# Redesigning a minibinder for a Jiangella MarR regulator

The target is a MarR-family DNA-binding transcriptional regulator from Jiangella.

Target sequence: MNPPPDPLVAAIRTTIRLARLAQQVCDDGGLTLPQYRGLSILVDDRRRAHEIATYTSTSRPAIASLTSGLERMGLIERTTAETDRRGVYYTATEKGRQVVAEIDATMAAKFTKVLGENTALLHPLASDQIEAALDAQLAHDFGPE

Starting binder: GLDVERYREQALEYAEEALEEAKDRKEAMRIFLDDLSDLFVDIGYYAEENGIDAEEEMNRLYDEFKASARRFFKENFDQ

Structure prediction before any mutation:
Amino acid sequence: MNPPPDPLVAAIRTTIRLARLAQQVCDDGGLTLPQYRGLSILVDDRRRAHEIATYTSTSRPAIASLTSGLERMGLIERTTAETDRRGVYYTATEKGRQVVAEIDATMAAKFTKVLGENTALLHPLASDQIEAALDAQLAHDFGPE
Amino acid sequence: GLDVERYREQALEYAEEALEEAKDRKEAMRIFLDDLSDLFVDIGYYAEENGIDAEEEMNRLYDEFKASARRFFKENFDQ
């Protein structure tokens, strides 16, 4: 007797199931999903702790655990600012870059196997406009104001 | 345990530095929170290395320092 869900709601529920699949790939690769997400943005550029916490939706107490875990695995390293900039920066190590690349490849292979031809339906998600909108939402939720 | 008074002194120094650098309280709060995040990572590493279960105290201190800085910036930027 229930009507079919709104197509948007159905798509959102599917992305949650896909995220669960991605999480399993990360776990099998030795990282939690937040660790993988934090590491992945450090491959692209160096970041302050605040930036990592915002991107991963991690509280202040939990960010120390996330960064220390990655550091113990040799996947990230800390540096101090050398110029007028202050604070501590994190960057991915060569090992960290390799781990991200391996997890990325495994995710791509797994999703291709599970979805087959339907994998192409995910390609529009690789969109600068979507990423910018998500970044703006994070700045609104976790920014200074 | 945690050296709370030392952390309070450091947070105060960050707030004073942010006040001197920033043009308004929004920018001051941003600068302060960036520095505070670095401090709390260090507190977390110290607690982990020493087997201190500090999660609740760290949450309380973070809220305290954030609120104190917000009042400090309001008093020094707003009339």

All structures here are computed, and the effect of each substitution is inferred from a predicted interface rather than measured.

## Around the target's R86 and P144

The first candidate, E21M/R30K/D35K/M58L, has a roughly neutral predicted effect. In the starting binder, E21 on helix 1 and D35 on helix 2 form salt bridges with the target's R86, while R30 rests against its P144. The candidate removes both acids, but it cannot be placed reliably on the target, so its own contacts are unknown. The starting design remains the baseline.

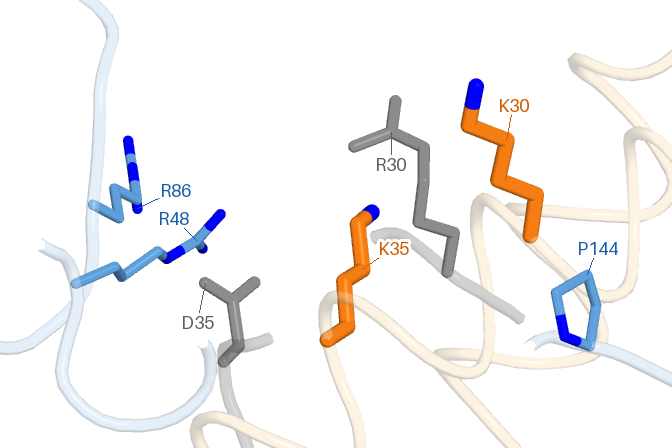
D35K and R30K near the target's R48, R86 and P144, with old side chains gray, new ones orange and target residues blue. Each close-up shows one of several predicted models, with close polar atoms joined by dashes; the text counts only contacts that most of the models share.

R30Y/D35W/E55L/N59S is computed to be unfavorable and is dropped. It puts large aromatics on helix 2 and changes two helix 3 residues that have little contact with the target. Losing D35's salt bridges to the target's R48 and R86 is a doubtful explanation, since the previous candidate also lacked that acid. No dependable binding pose emerges.

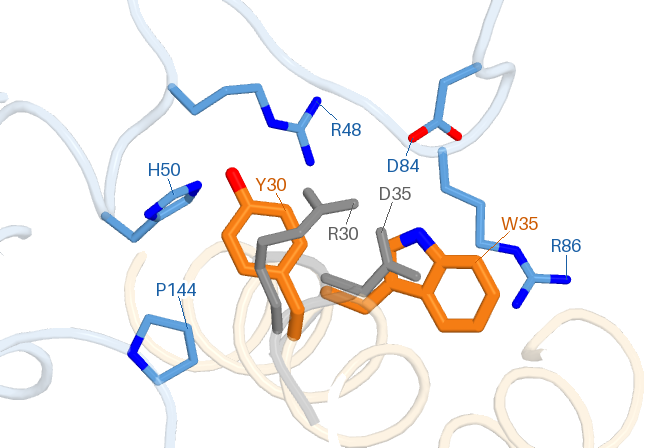
D35W and R30Y with the target's R48, H50, R86 and P144.

## The middle of helix 2

M29L/L36Q/S37A/V41A brings a predicted gain and becomes the baseline. L29 packs on the target's P144, which methionine only grazed. A37 gives up serine's hydrogen bond to the target's R60 but packs against both R60 and H50, while A41 lightly touches a patch that includes A49, A64 and T67. Q36 makes no lasting contact.

The binder's D38 also gains a hydrogen bond to the backbone of the target's A49. Small side chains may let the helix seat better, though the four substitutions share the credit.

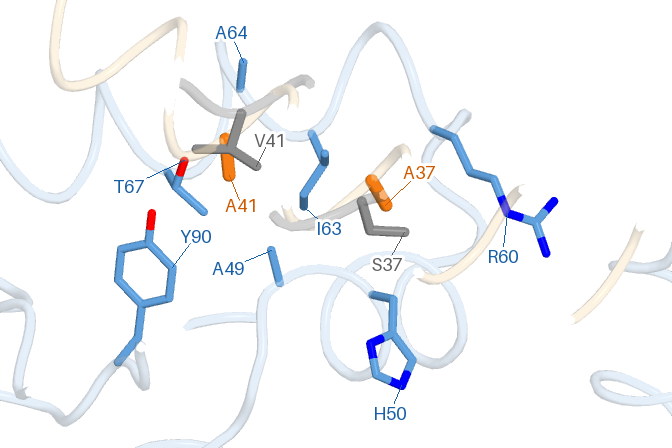
S37A and V41A with the target's A49, H50, R60, A64 and T67.

For A41Q/R70Y, the predicted effect is strongly negative, and no reliable pose is found. The binder's R70, on helix 3, only brushed the target's E145. Its A41 faces the patch around A49 and T67, where a long, polar glutamine may not fit. The baseline keeps both residues.

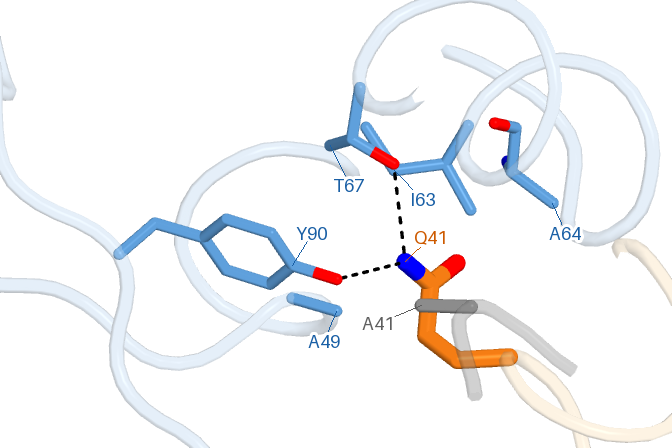
A41Q with the target's A49, I63, A64, T67 and Y90.

A37D/Y45K is a predicted loss and is set aside. D37 forms a salt bridge with the target's R60 but gives up alanine's packing on H50. Farther along helix 2, K45 only skims S68 and R78, whereas tyrosine lay against E71 and R78. Packing on the target's P144 also disappears, so the new charge pair seems not to repay the lost surface contact.

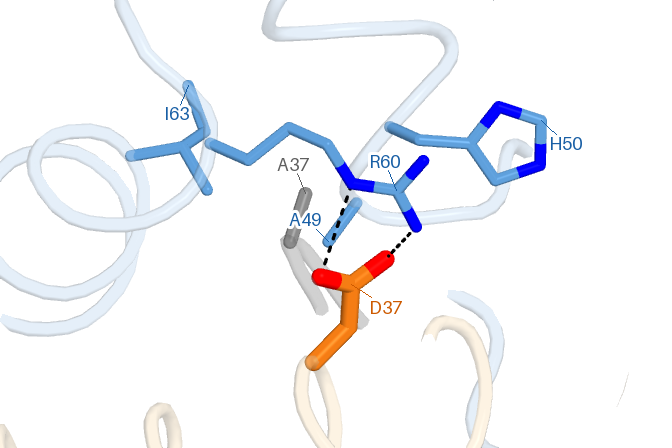
A37D with the target's A49, H50, R60 and I63.

The next candidate, R30W/D34E, is also computed to be unfavorable and is not kept. W30 extends arginine's contact with the target's P144 to G143. E34 still touches H50 but lacks aspartate's salt bridge to R60, and the binder's D38 loses its packing on H50. Even a change that preserves charge may disturb the local fit.

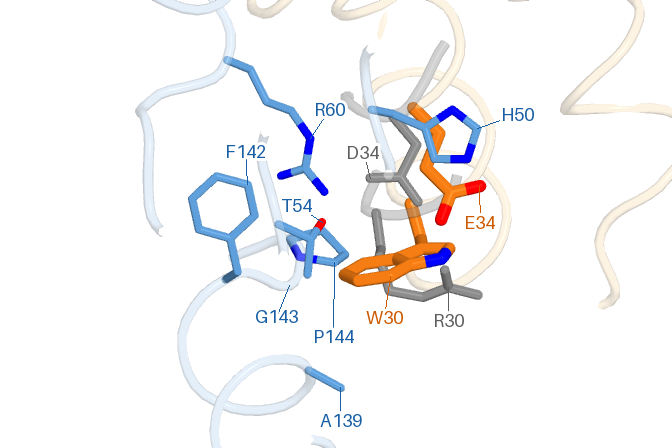
R30W and D34E with the target's H50, R60, G143 and P144.

## The faces toward E71, R78 and H50

E17K/D35A/Y45F/R70H makes little predicted difference, and the baseline stands. K17 puts a positive charge near the target's R86, and A35 abandons the salt bridges to R48 and R86, suggesting that these pairs are dispensable. H70 loses arginine's faint contact with E145. F45 packs on the target's E71 and R78 just as tyrosine did, so the ring probably matters more than its hydroxyl.

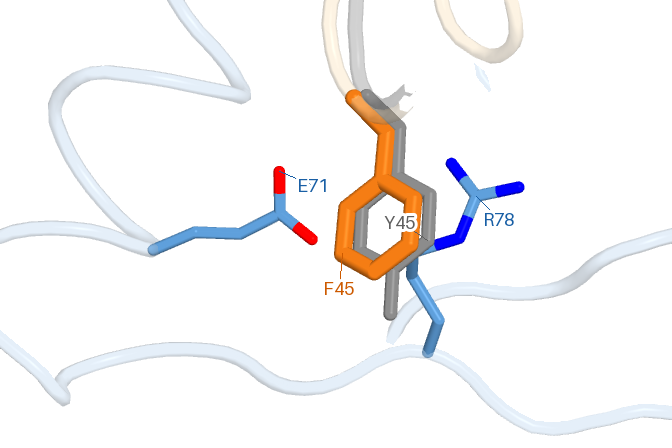
Y45F with the target's E71 and R78.

L33E/Y45E produces a large predicted loss and is discarded. On helix 2, L33 packed on the target's R60, and Y45 on E71 and R78. Glutamate might pair with either arginine, but it offers less nonpolar surface and could repel E71. This remains an inference, because the modelled complex is too uncertain to read.

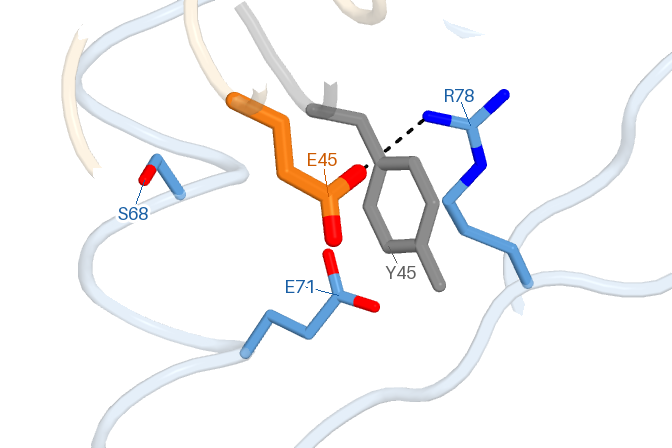
Y45E with the target's S68, E71 and R78.

With Y14E/D34W, the predicted effect is negative, so neither is retained. The binder gives up a helix 1 ring that lay on the target's R86 and an aspartate that touched H50 and paired with R60. The candidate has no trustworthy pose, but the result fits the earlier hint that position 34 suits a short acid.

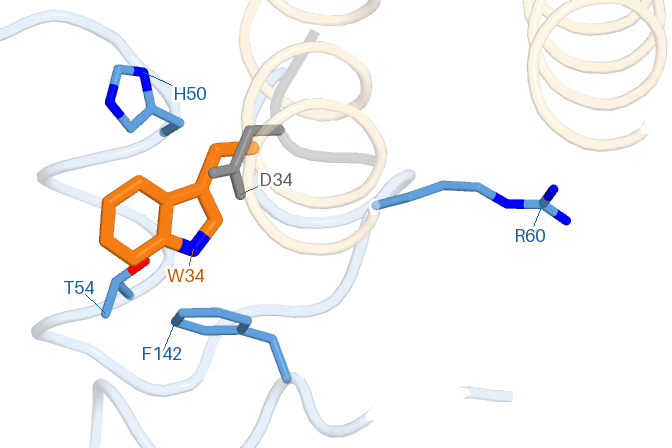
D34W with the target's H50, T54, R60 and F142.

## Around R60, P61 and A64

L33Y/Y62D is computed to be strongly favorable and becomes the new baseline. Y33 keeps leucine's contact with the target's R60, now with an aromatic ring. On helix 3, D62 retains tyrosine's packing on R60 and P61 and adds a salt bridge to R60.

The binder's Q36 and F40 now pack on that arginine too, with F40 also reaching P61, although A37 loses its R60 contact. Arginine has a greasy stem and a flat, charged tip, so surrounding it with rings and an acid plausibly suits it. Neither substitution is tested alone.

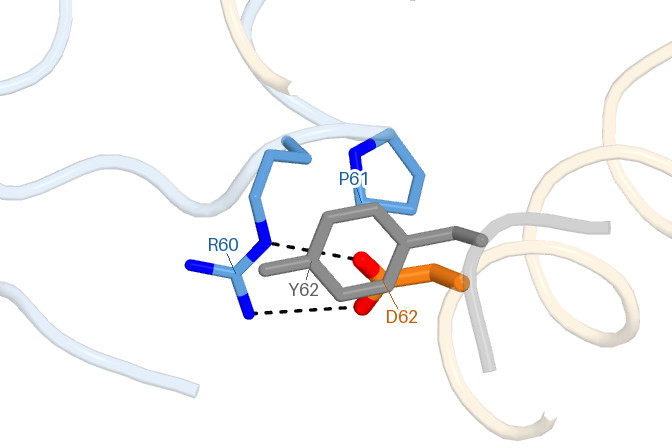
Y62D with the target's R60 and P61.

A large predicted loss follows from D38L/F40Y, and the baseline is unchanged. The binder's D38 formed a salt bridge with the target's R48 and hydrogen bonds to the H50 side chain and the backbone of A49 and H50. Leucine can supply none of these. Y40 adds a hydroxyl to the ring that lay against R60 and P61, and without a credible pose the two effects cannot be separated.

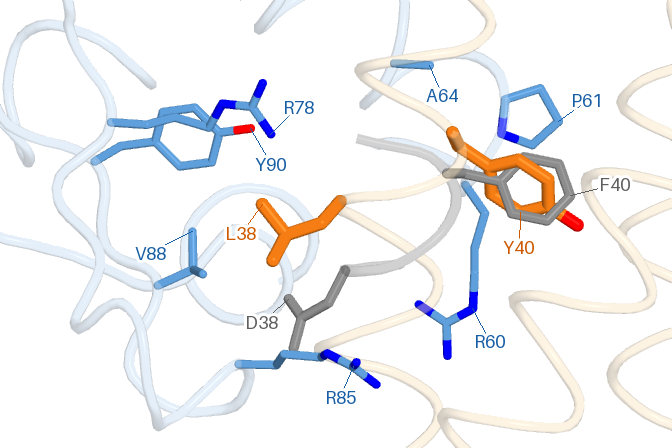
D38L and F40Y with the target's R60, P61, A64, R78 and V88.

K26Y/R30Y/G44I/M58V is computed to be very unfavorable and is rejected. The binder's K26 and R30 have no steady target contact in this baseline. G44, on helix 2, lies just beside the target's A64 and S68, and M58 packs on A64. A branched isoleucine may crowd that spot and valine may fall short of it, though no convincing pose is available to check.

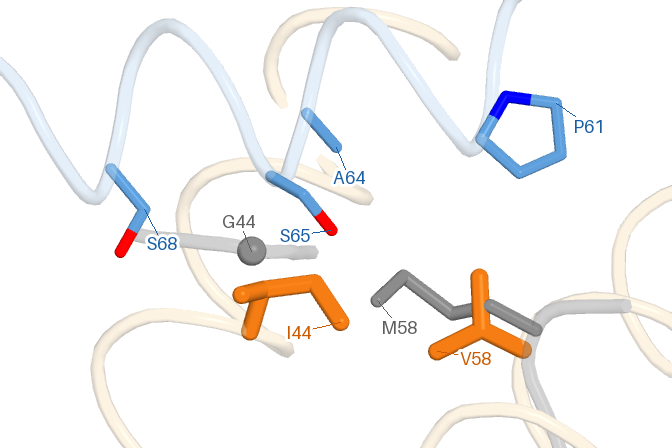
G44I and M58V with the target's P61, A64, S65 and S68.

The predicted effect of D42S/Y45E/M58F/R70H is sharply negative, and it goes no further. S42 reduces a salt bridge with the target's R78 to a hydrogen bond. E45 pairs with R78 instead, but sits close to the like-charged E71. On helix 3, F58 packs on both P61 and A64, while H70 slips away from E145. Several salt bridges appear elsewhere without rescuing the candidate.

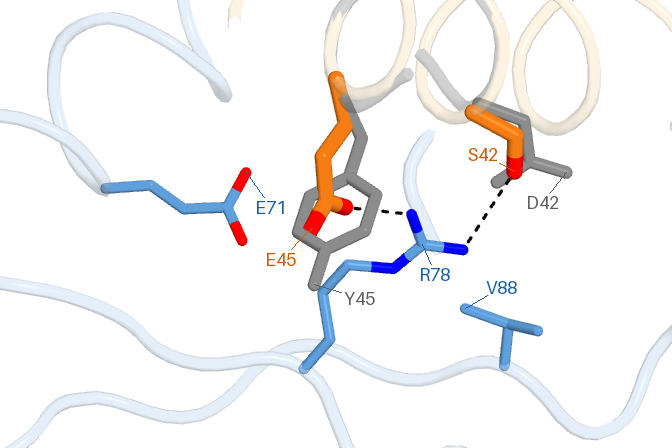
Y45E and D42S with the target's E71, R78 and V88.

D38F/A41L/E48Y/N59Q comes out as a large predicted loss and is not adopted. It removes the binder's D38 network around the target's R48, A49 and H50, enlarges position 41 again, and takes away E48's salt bridge to R72. N59 had only grazed P61. Any of the three helix 2 changes could be costly, and the candidate's placement is unresolved.

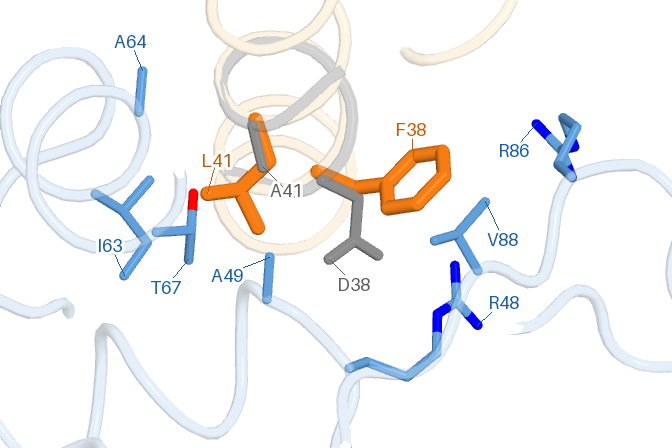
D38F and A41L laid onto the baseline's pose, with the target's R48, A49, I63, A64 and T67.

M58L/N59I yields a predicted gain and is carried forward as the baseline. On helix 3, L58 shifts methionine's packing from the target's A64 to P61, and I59 packs on that proline where asparagine hardly reached it. The binder's E48 also gains packing against R72. Proline's nonpolar ring is a natural partner for these aliphatic side chains. M58L also appeared in the neutral first candidate, so its value may depend on its neighbors.

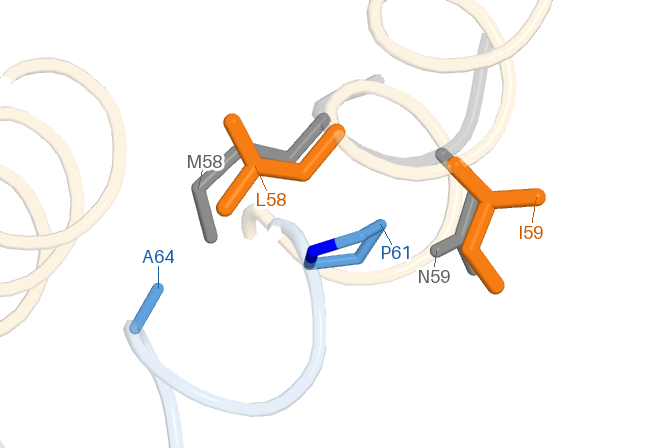
M58L and N59I with the target's P61 and A64.

## The two ends of helix 2

Y33V/Y45E is computed to be highly unfavorable, leaving the baseline in place. V33 still touches the target's R60 and P144, though with a smaller side chain than tyrosine. E45 packs on R78 but again brings negative charge near E71. Every candidate containing Y45E shows a large predicted loss, which casts suspicion on it, although it never appears alone.

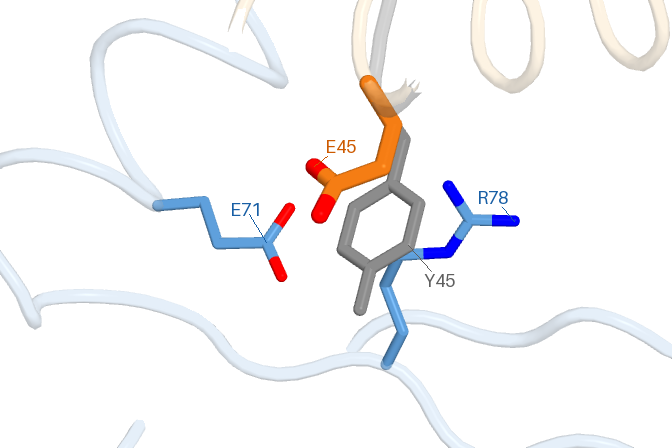
Y45E with the target's E71 and R78.

## The interface as a whole

The best design carries M29L/L33Y/L36Q/S37A/V41A/M58L/N59I/Y62D. It represents a large predicted gain over the start, and its interface is modelled with confidence.

Final binder: GLDVERYREQALEYAEEALEEAKDRKEALRIFYDDQADLFADIGYYAEENGIDAEEELIRLDDEFKASARRFFKENFDQ

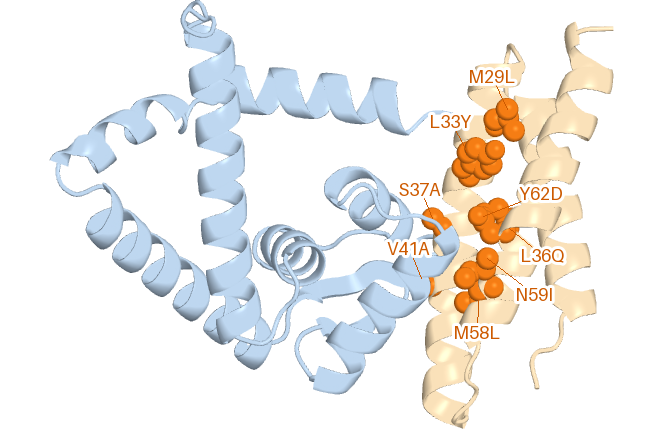
The final complex, with the target pale blue, the binder pale orange and side chains that differ from the start as orange spheres.

The predictions favor a binder that wraps the target's R60 and P61. Rings at binder positions 33 and 40, Q36 and an acid at 62 surround the arginine, while aliphatic residues at 58 and 59 cover the proline. L29 and Y33 add packing on the target's P144.

Along helix 2, they favor aspartates at 34 and 38 beside the target's H50, with D38 also engaging R48. They also favor acids at 42 and 48 for the target's R78 and R72, an aromatic ring at 45 across E71 and R78, and small residues at 37, 41 and 44.

The changes to avoid, judging from candidates with several substitutions each, are a charge at 45, a hydrophobic replacement for D38 and extra bulk at 41 or 44. Salt bridges to the target's R86 appear optional and are not predicted to make up for losses in the middle of the interface.